Interviewer: The target is the cyanophage baseplate Pam3 plug gp18 domain-containing protein, or possibly one domain of it: MAAVTIPISAVAYQQVNVPLSGNAVTLTIQQRTNGVYMDVALNGTQILAGIICQDRTWIVRRAYLGMPGDLCFFDTQGTQDPEYTGFGSRYILIYEAGKNAG

Our first template, the design to beat, is an 84-residue minibinder: MRVRIVRLGNFIFIIALLDSGKSFPTVLQRTAKKVELVKVTKDSFTVRWIQDGIRYEATVTVLEDDPSDPDYLVVRTDMRELPN

Where do they meet?

Designer: Mainly along two binder strands. Strand 3 makes backbone hydrogen bonds to target loop residues I8 and A10, while strand 7 pairs with the target strand carrying Y13, Q15 and N17. Binder side chains cover a nonpolar patch that includes target P7, V11, V16 and V18. All structures and binding effects here are computed, not measured.

Interviewer: Does the binder bind better with V27→L?

Designer: No, it is predicted to bind worse. On strand 3, leucine keeps valine's backbone bond to target I8 and contact with target G88, and reaches target I92. But binder F11, L28 and Q29 lose their contacts, suggesting that the longer side chain unsettles its neighbours.

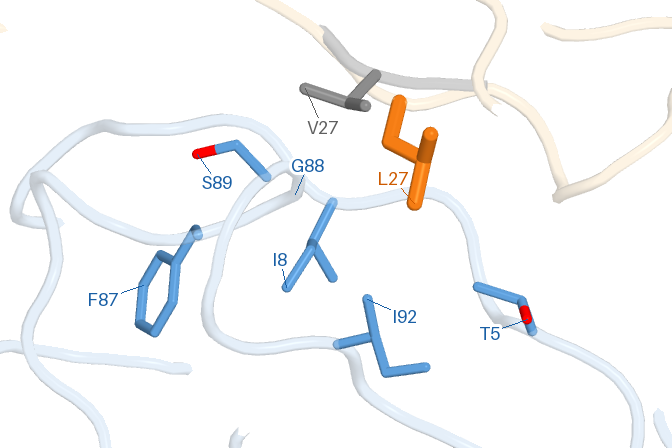
V27→L is shown with the old side chain in gray, the new in orange, and target residues including I8, G88 and I92 in blue. In every panel, a dashed line is a polar contact in that particular model; the text counts only contacts that most of the models share.

Interviewer: Does F11→H together with V74→R reduce binding?

Designer: No, predicted binding rises greatly, and this variant becomes the template. Histidine on strand 2 still meets target S89, and arginine on strand 7 still lies against target Y13. Binder D71 gains a hydrogen bond to target Y84. Histidine may suit a polar serine, and arginine can stack on an aromatic ring, but this variant cannot divide the credit.

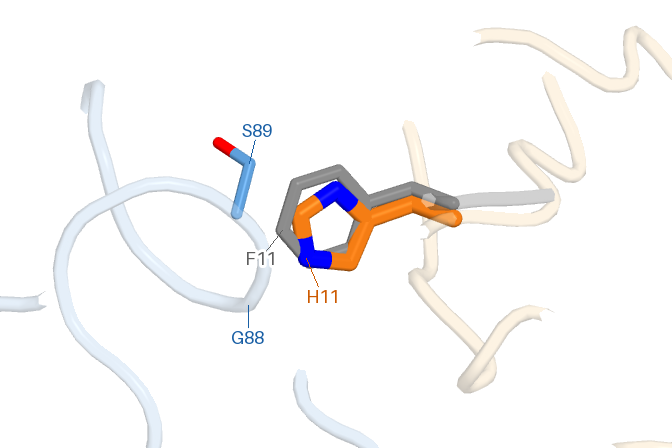
F11→H is shown beside target G88 and S89.

Interviewer: How would you sort V27→R: stronger binder, weaker binder, or no change?

Designer: Weaker, by prediction. Arginine keeps valine's contacts and extends to target I92, while binder H11 leaves target S89 and binder L28 leaves target P7. As with leucine, extra reach seems to cost contacts nearby.

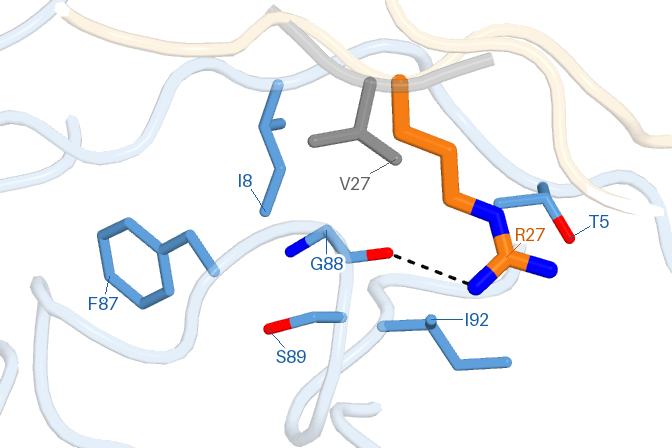
V27→R is shown with target I8, G88 and I92.

Interviewer: Is binding better with V75→Y?

Designer: No, it is predicted to be far worse. Valine on strand 7 rests against target V11, and its backbone bonds to target Y13 and Q15. With tyrosine, the binder cannot be placed reliably. The ring may be too big to let the strands pair.

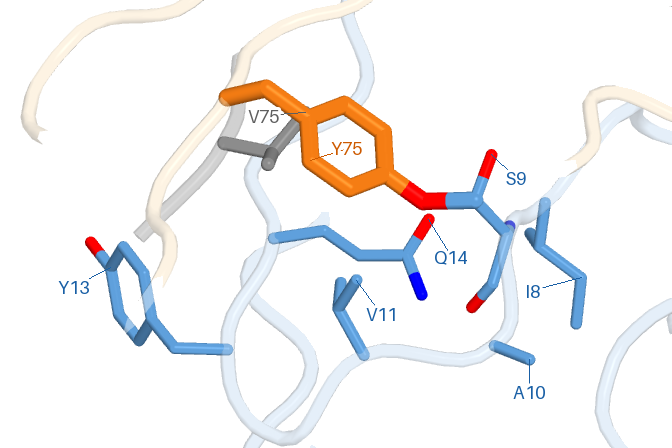
V75→Y is shown near target V11, Y13 and Q14.

Interviewer: Do L73→K and R76→G reduce binding?

Designer: Yes, predicted binding falls sharply. Both sit on strand 7. Lysine still meets target V11, and glycine grazes target Q15, where arginine grazed both that residue and target N17. A charge may be unwelcome beside valine, and glycine may loosen the strand, so either swap could be responsible.

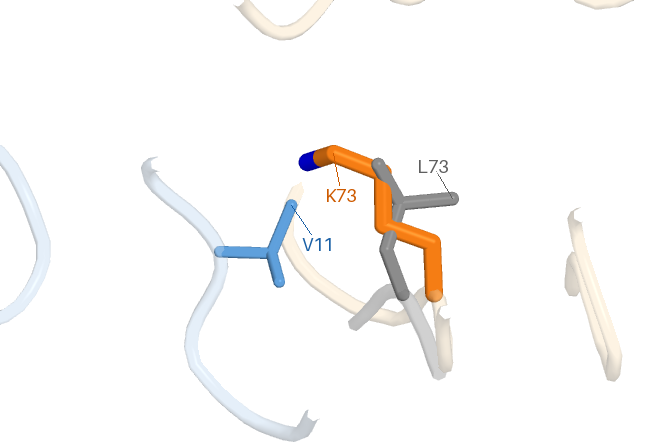
L73→K is shown beside target V11.

Interviewer: Stronger, weaker or unchanged with L28→M and T77→W?

Designer: Essentially unchanged in the prediction, so the template stays. Methionine takes over leucine's contact with target P7. Tryptophan keeps threonine's strand pairing and contact with target V16, reaches target P7 and I8, and hydrogen-bonds to target S9. Binder W49, however, loses target P7, so gains and losses may cancel.

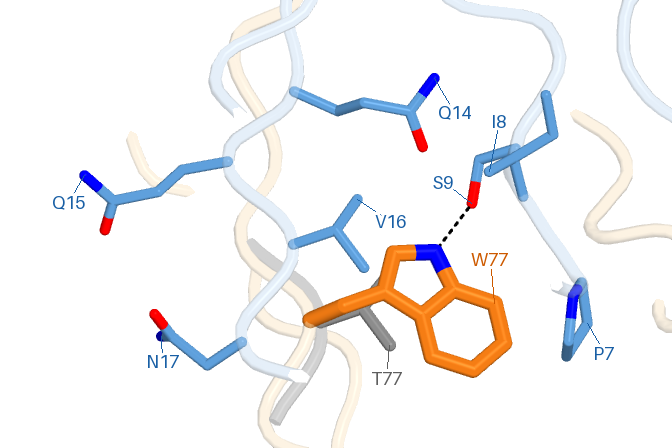
T77→W is shown with target P7, I8, S9 and V16.

Interviewer: Does T77→V make a better binder?

Designer: No, a far worse one, as modelled. Valine is about threonine's size, and keeps the backbone bonds to target Q15 and N17 and the packing against target V16. The swap removes a hydroxyl, but the contacts don't explain the drop.

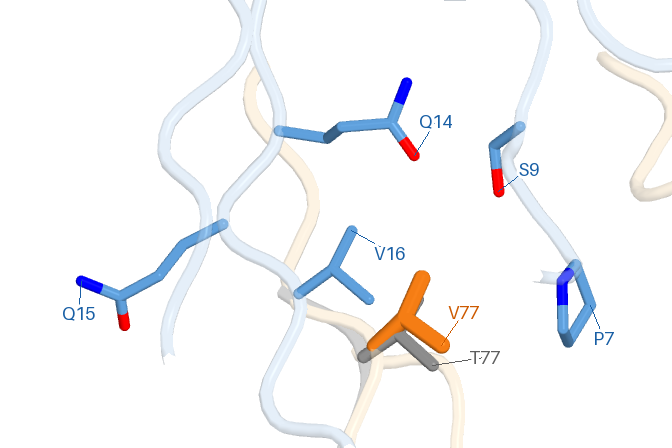
T77→V is shown near target Q15 and V16.

Interviewer: Does V27→K weaken binding?

Designer: Yes, it is expected to. Lysine keeps the contacts with target I8 and G88 and adds none, while binder H11 again loses target S89. This spot seems to prefer a compact side chain.

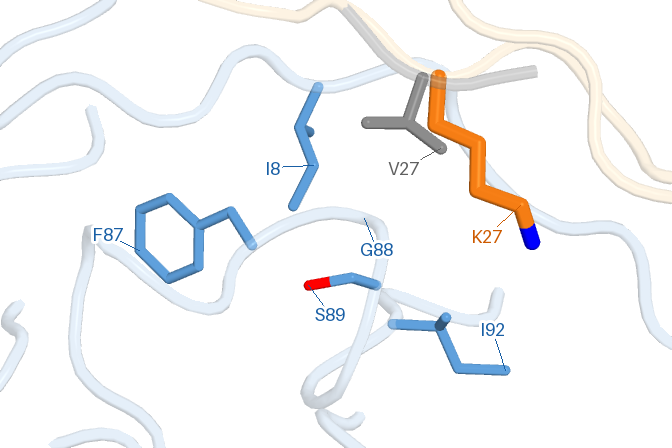
V27→K is shown with target I8, G88 and S89.

Interviewer: Where does R74→I fall: stronger, weaker or no change?

Designer: Much weaker, by prediction. Isoleucine still touches target Y13, but the bond from binder D71 to target Y84 disappears. It is also absent in the starting design, which has valine here, so arginine probably supports that bond in a way these nonpolar residues cannot.

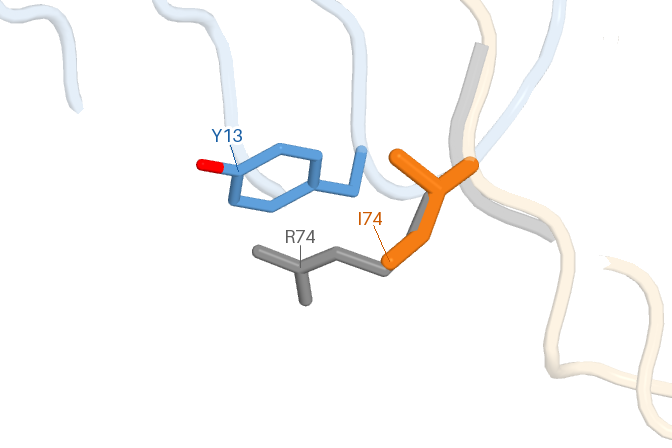
R74→I is shown beside target Y13.

Interviewer: Does the binder do better with V75→F?

Designer: No, computed binding is far worse. Valine's fit against target V11 gives way to a complex with no dependable arrangement. Since phenylalanine fares like tyrosine, the likely trouble is the ring's bulk rather than tyrosine's hydroxyl.

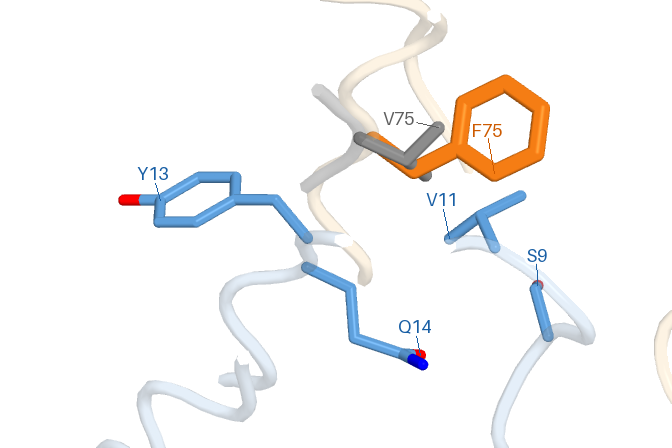
V75→F is shown near target V11 and Y13.

Interviewer: Is binding reduced by F24→D?

Designer: Yes, heavily, in the prediction. Phenylalanine on strand 3 covers target S9 and V11, whereas aspartate finds no lasting partner. The binder shifts: its R7 and L8 make new contacts, but it loses target S89 and the backbone bond to target A10. A small charged group seems a poor substitute for a ring on this largely nonpolar patch.

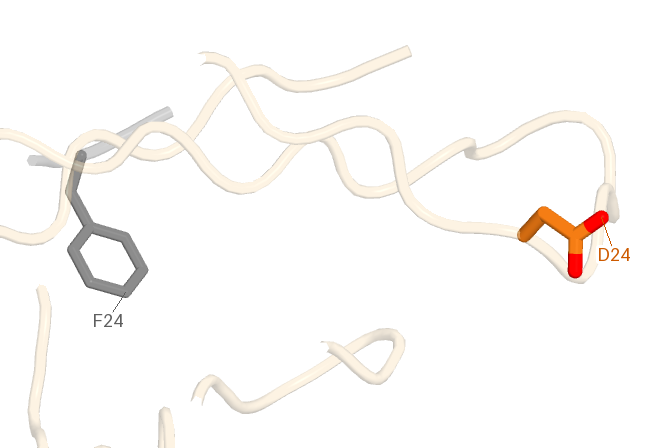
F24→D is shown with the old binder laid onto the new pose and no target residue close enough to draw.

Interviewer: Which bin for V27→I: stronger, weaker or unchanged?

Designer: Far weaker, as computed. Isoleucine adds just one carbon and keeps the contacts with target I8 and G88, yet binder H11 and L28 lose theirs. That fits a tight space, though it doesn't explain why the penalty exceeds leucine's.

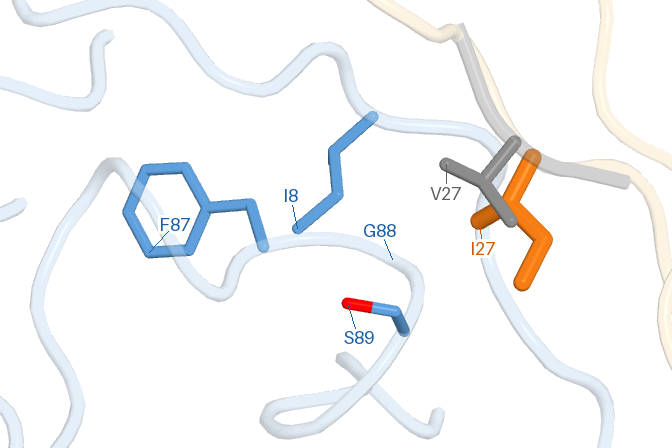
V27→I is shown with target I8, G88 and S89.

Interviewer: Does T31→S improve binding?

Designer: Yes, predicted binding is better, and this variant becomes the template. Neither threonine nor serine at this loop position stays in touch with the target, and binder M79 loses a contact with target P19. The contacts don't account for the gain.

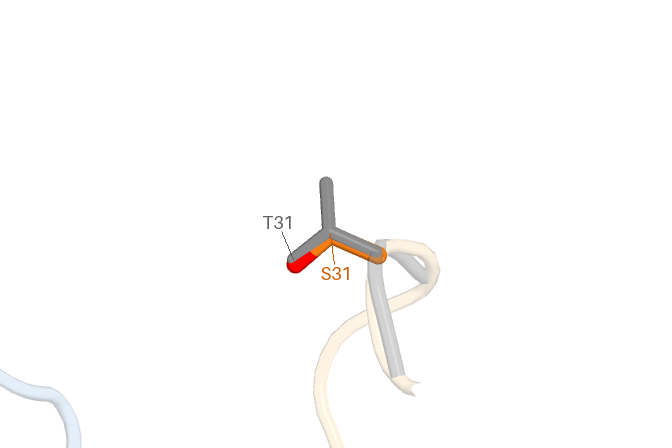
T31→S is shown with no target residue close enough to draw.

Interviewer: Does D78→L reduce binding?

Designer: Yes, the predicted loss is large. Aspartate on strand 7 hydrogen-bonds to target N17, while leucine can only lean against it. A new contact between binder E81 and target P19 doesn't compensate. The target's amide apparently wants a polar partner.

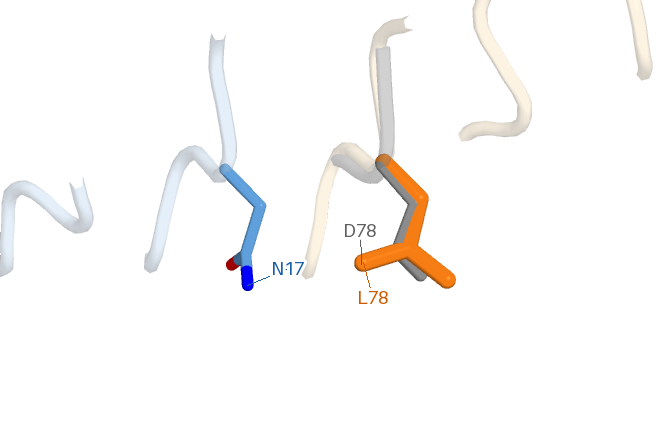
D78→L is shown beside target N17.

Interviewer: Sort Q29→R with T77→I: stronger, weaker or no change?

Designer: No real change is predicted, so neither is kept. Arginine meets target T5 as glutamine does. Isoleucine preserves threonine's contacts and adds target I8, which tryptophan also reaches and valine does not. That may offset the missing hydroxyl, though both larger residues come with a second swap.

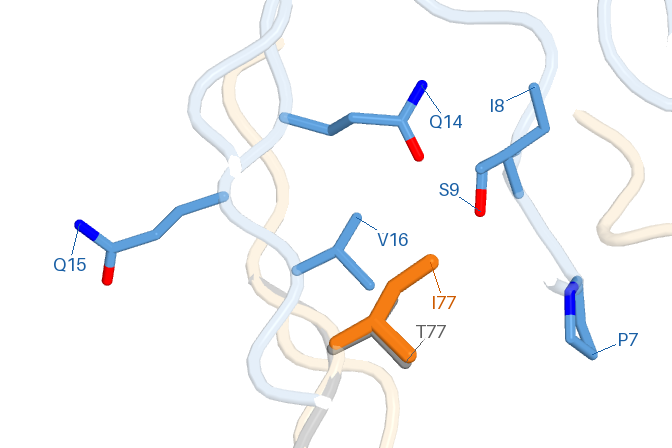
T77→I is shown with target I8, Q15 and V16.

Interviewer: Is the binder better with L73→I?

Designer: No, it is modelled as about the same, and leucine stays. Both side chains rest on target V11, suggesting that either nonpolar shape serves here.

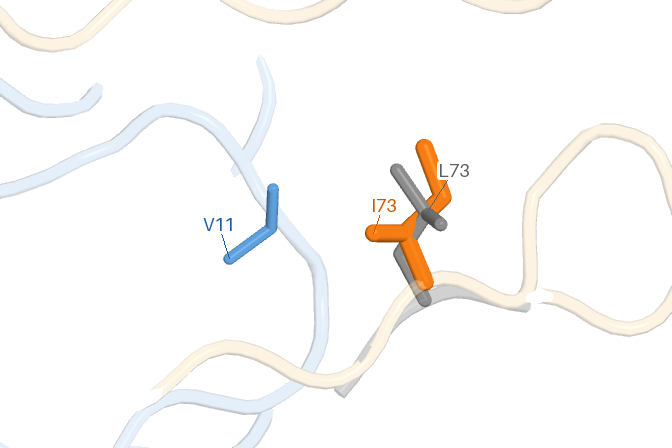
L73→I is shown beside target V11.

Interviewer: Does R30→K cost any binding?

Designer: No, predicted binding holds, and the template is unchanged. Both residues are positively charged, and neither makes a lasting target contact from this loop, so the interface probably feels little difference.

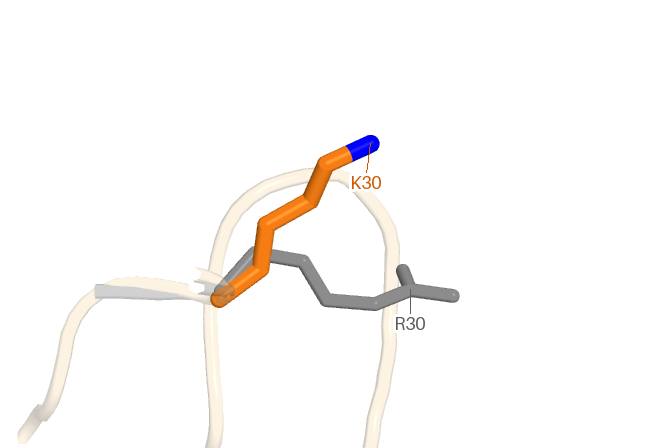
R30→K is shown with no target residue near enough to draw.

Interviewer: And P25→Y with D71→W: stronger, weaker or the same?

Designer: Weaker, by prediction. Tyrosine on strand 3 keeps proline's contacts with target A10 and adds a hydrogen bond to the backbone of target T85. But tryptophan, in a binder loop, only brushes target Y84 where aspartate bonds to it, and binder L73 loses target V11. Those losses may outweigh the gains, although neither swap is seen alone.

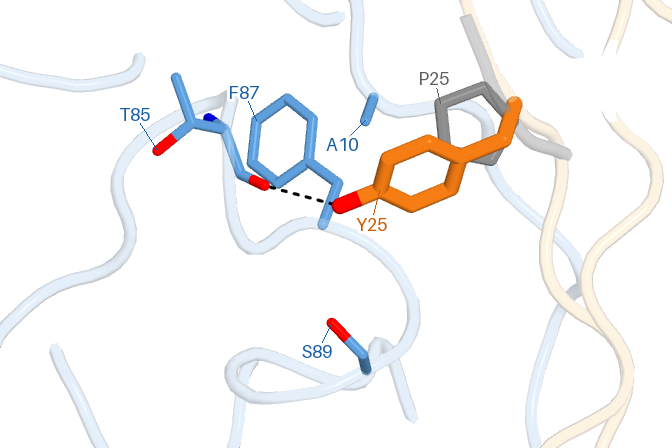
P25→Y is shown near target A10 and T85.

Interviewer: Do T26→L and R80→V give better binding?

Designer: No, predicted binding is about the same, so neither is carried forward. Leucine on strand 3 trades threonine's hydrogen bond to target S9 for packing against target P7 and I8. Valine on strand 7, like arginine, only skims target P19. Binder V27 gains target S89 while binder L73 loses target V11, so the exchanges may balance.

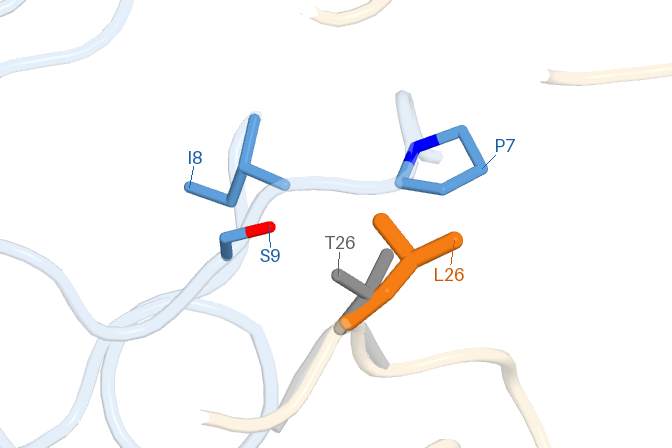
T26→L is shown with target P7, I8 and S9.

Interviewer: Which design comes out best overall?

Designer: The one carrying F11→H, T31→S and V74→R. It is predicted to bind far better than the start, with a confidently modelled interface: MRVRIVRLGNHIFIIALLDSGKSFPTVLQRSAKKVELVKVTKDSFTVRWIQDGIRYEATVTVLEDDPSDPDYLRVRTDMRELPN

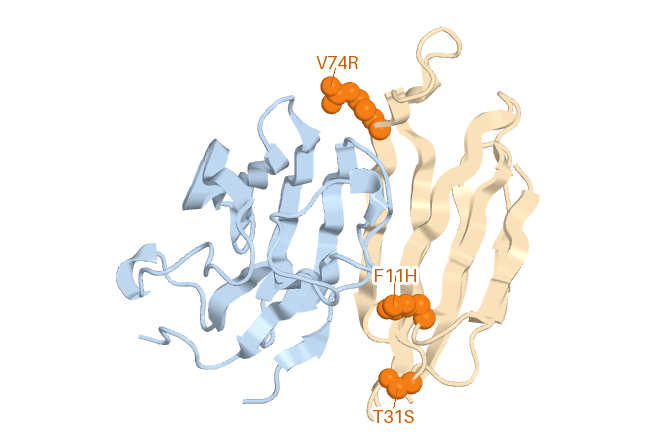
The whole final complex is shown with the target in pale blue, the binder in pale orange, and binder H11, S31 and R74 as orange spheres.

Interviewer: So what does this target want from a binder?

Designer: The predictions favor two strands held by backbone hydrogen bonds: binder P25 and V27 against target A10 and I8, and binder V75, T77 and M79 along target Y13 to N17.

They favor compact valines at binder positions 27 and 75. Avoid larger side chains at 27, even by one carbon, and aromatic rings at 75. Keep target V11 under nonpolar cover, with binder F24 and leucine or isoleucine at 73, and be wary of charges there or glycine in the strand.

Among polar contacts, they favor binder R74 against target Y13, binder D71 bonded to target Y84, and binder D78 bonded to target N17. At binder position 77, keep threonine and avoid valine, though larger residues that reach target I8 appear tolerable in paired swaps. Binder H11 fits beside target S89, with its own contribution unresolved, and binder S31 is favored despite having no steady partner on the target.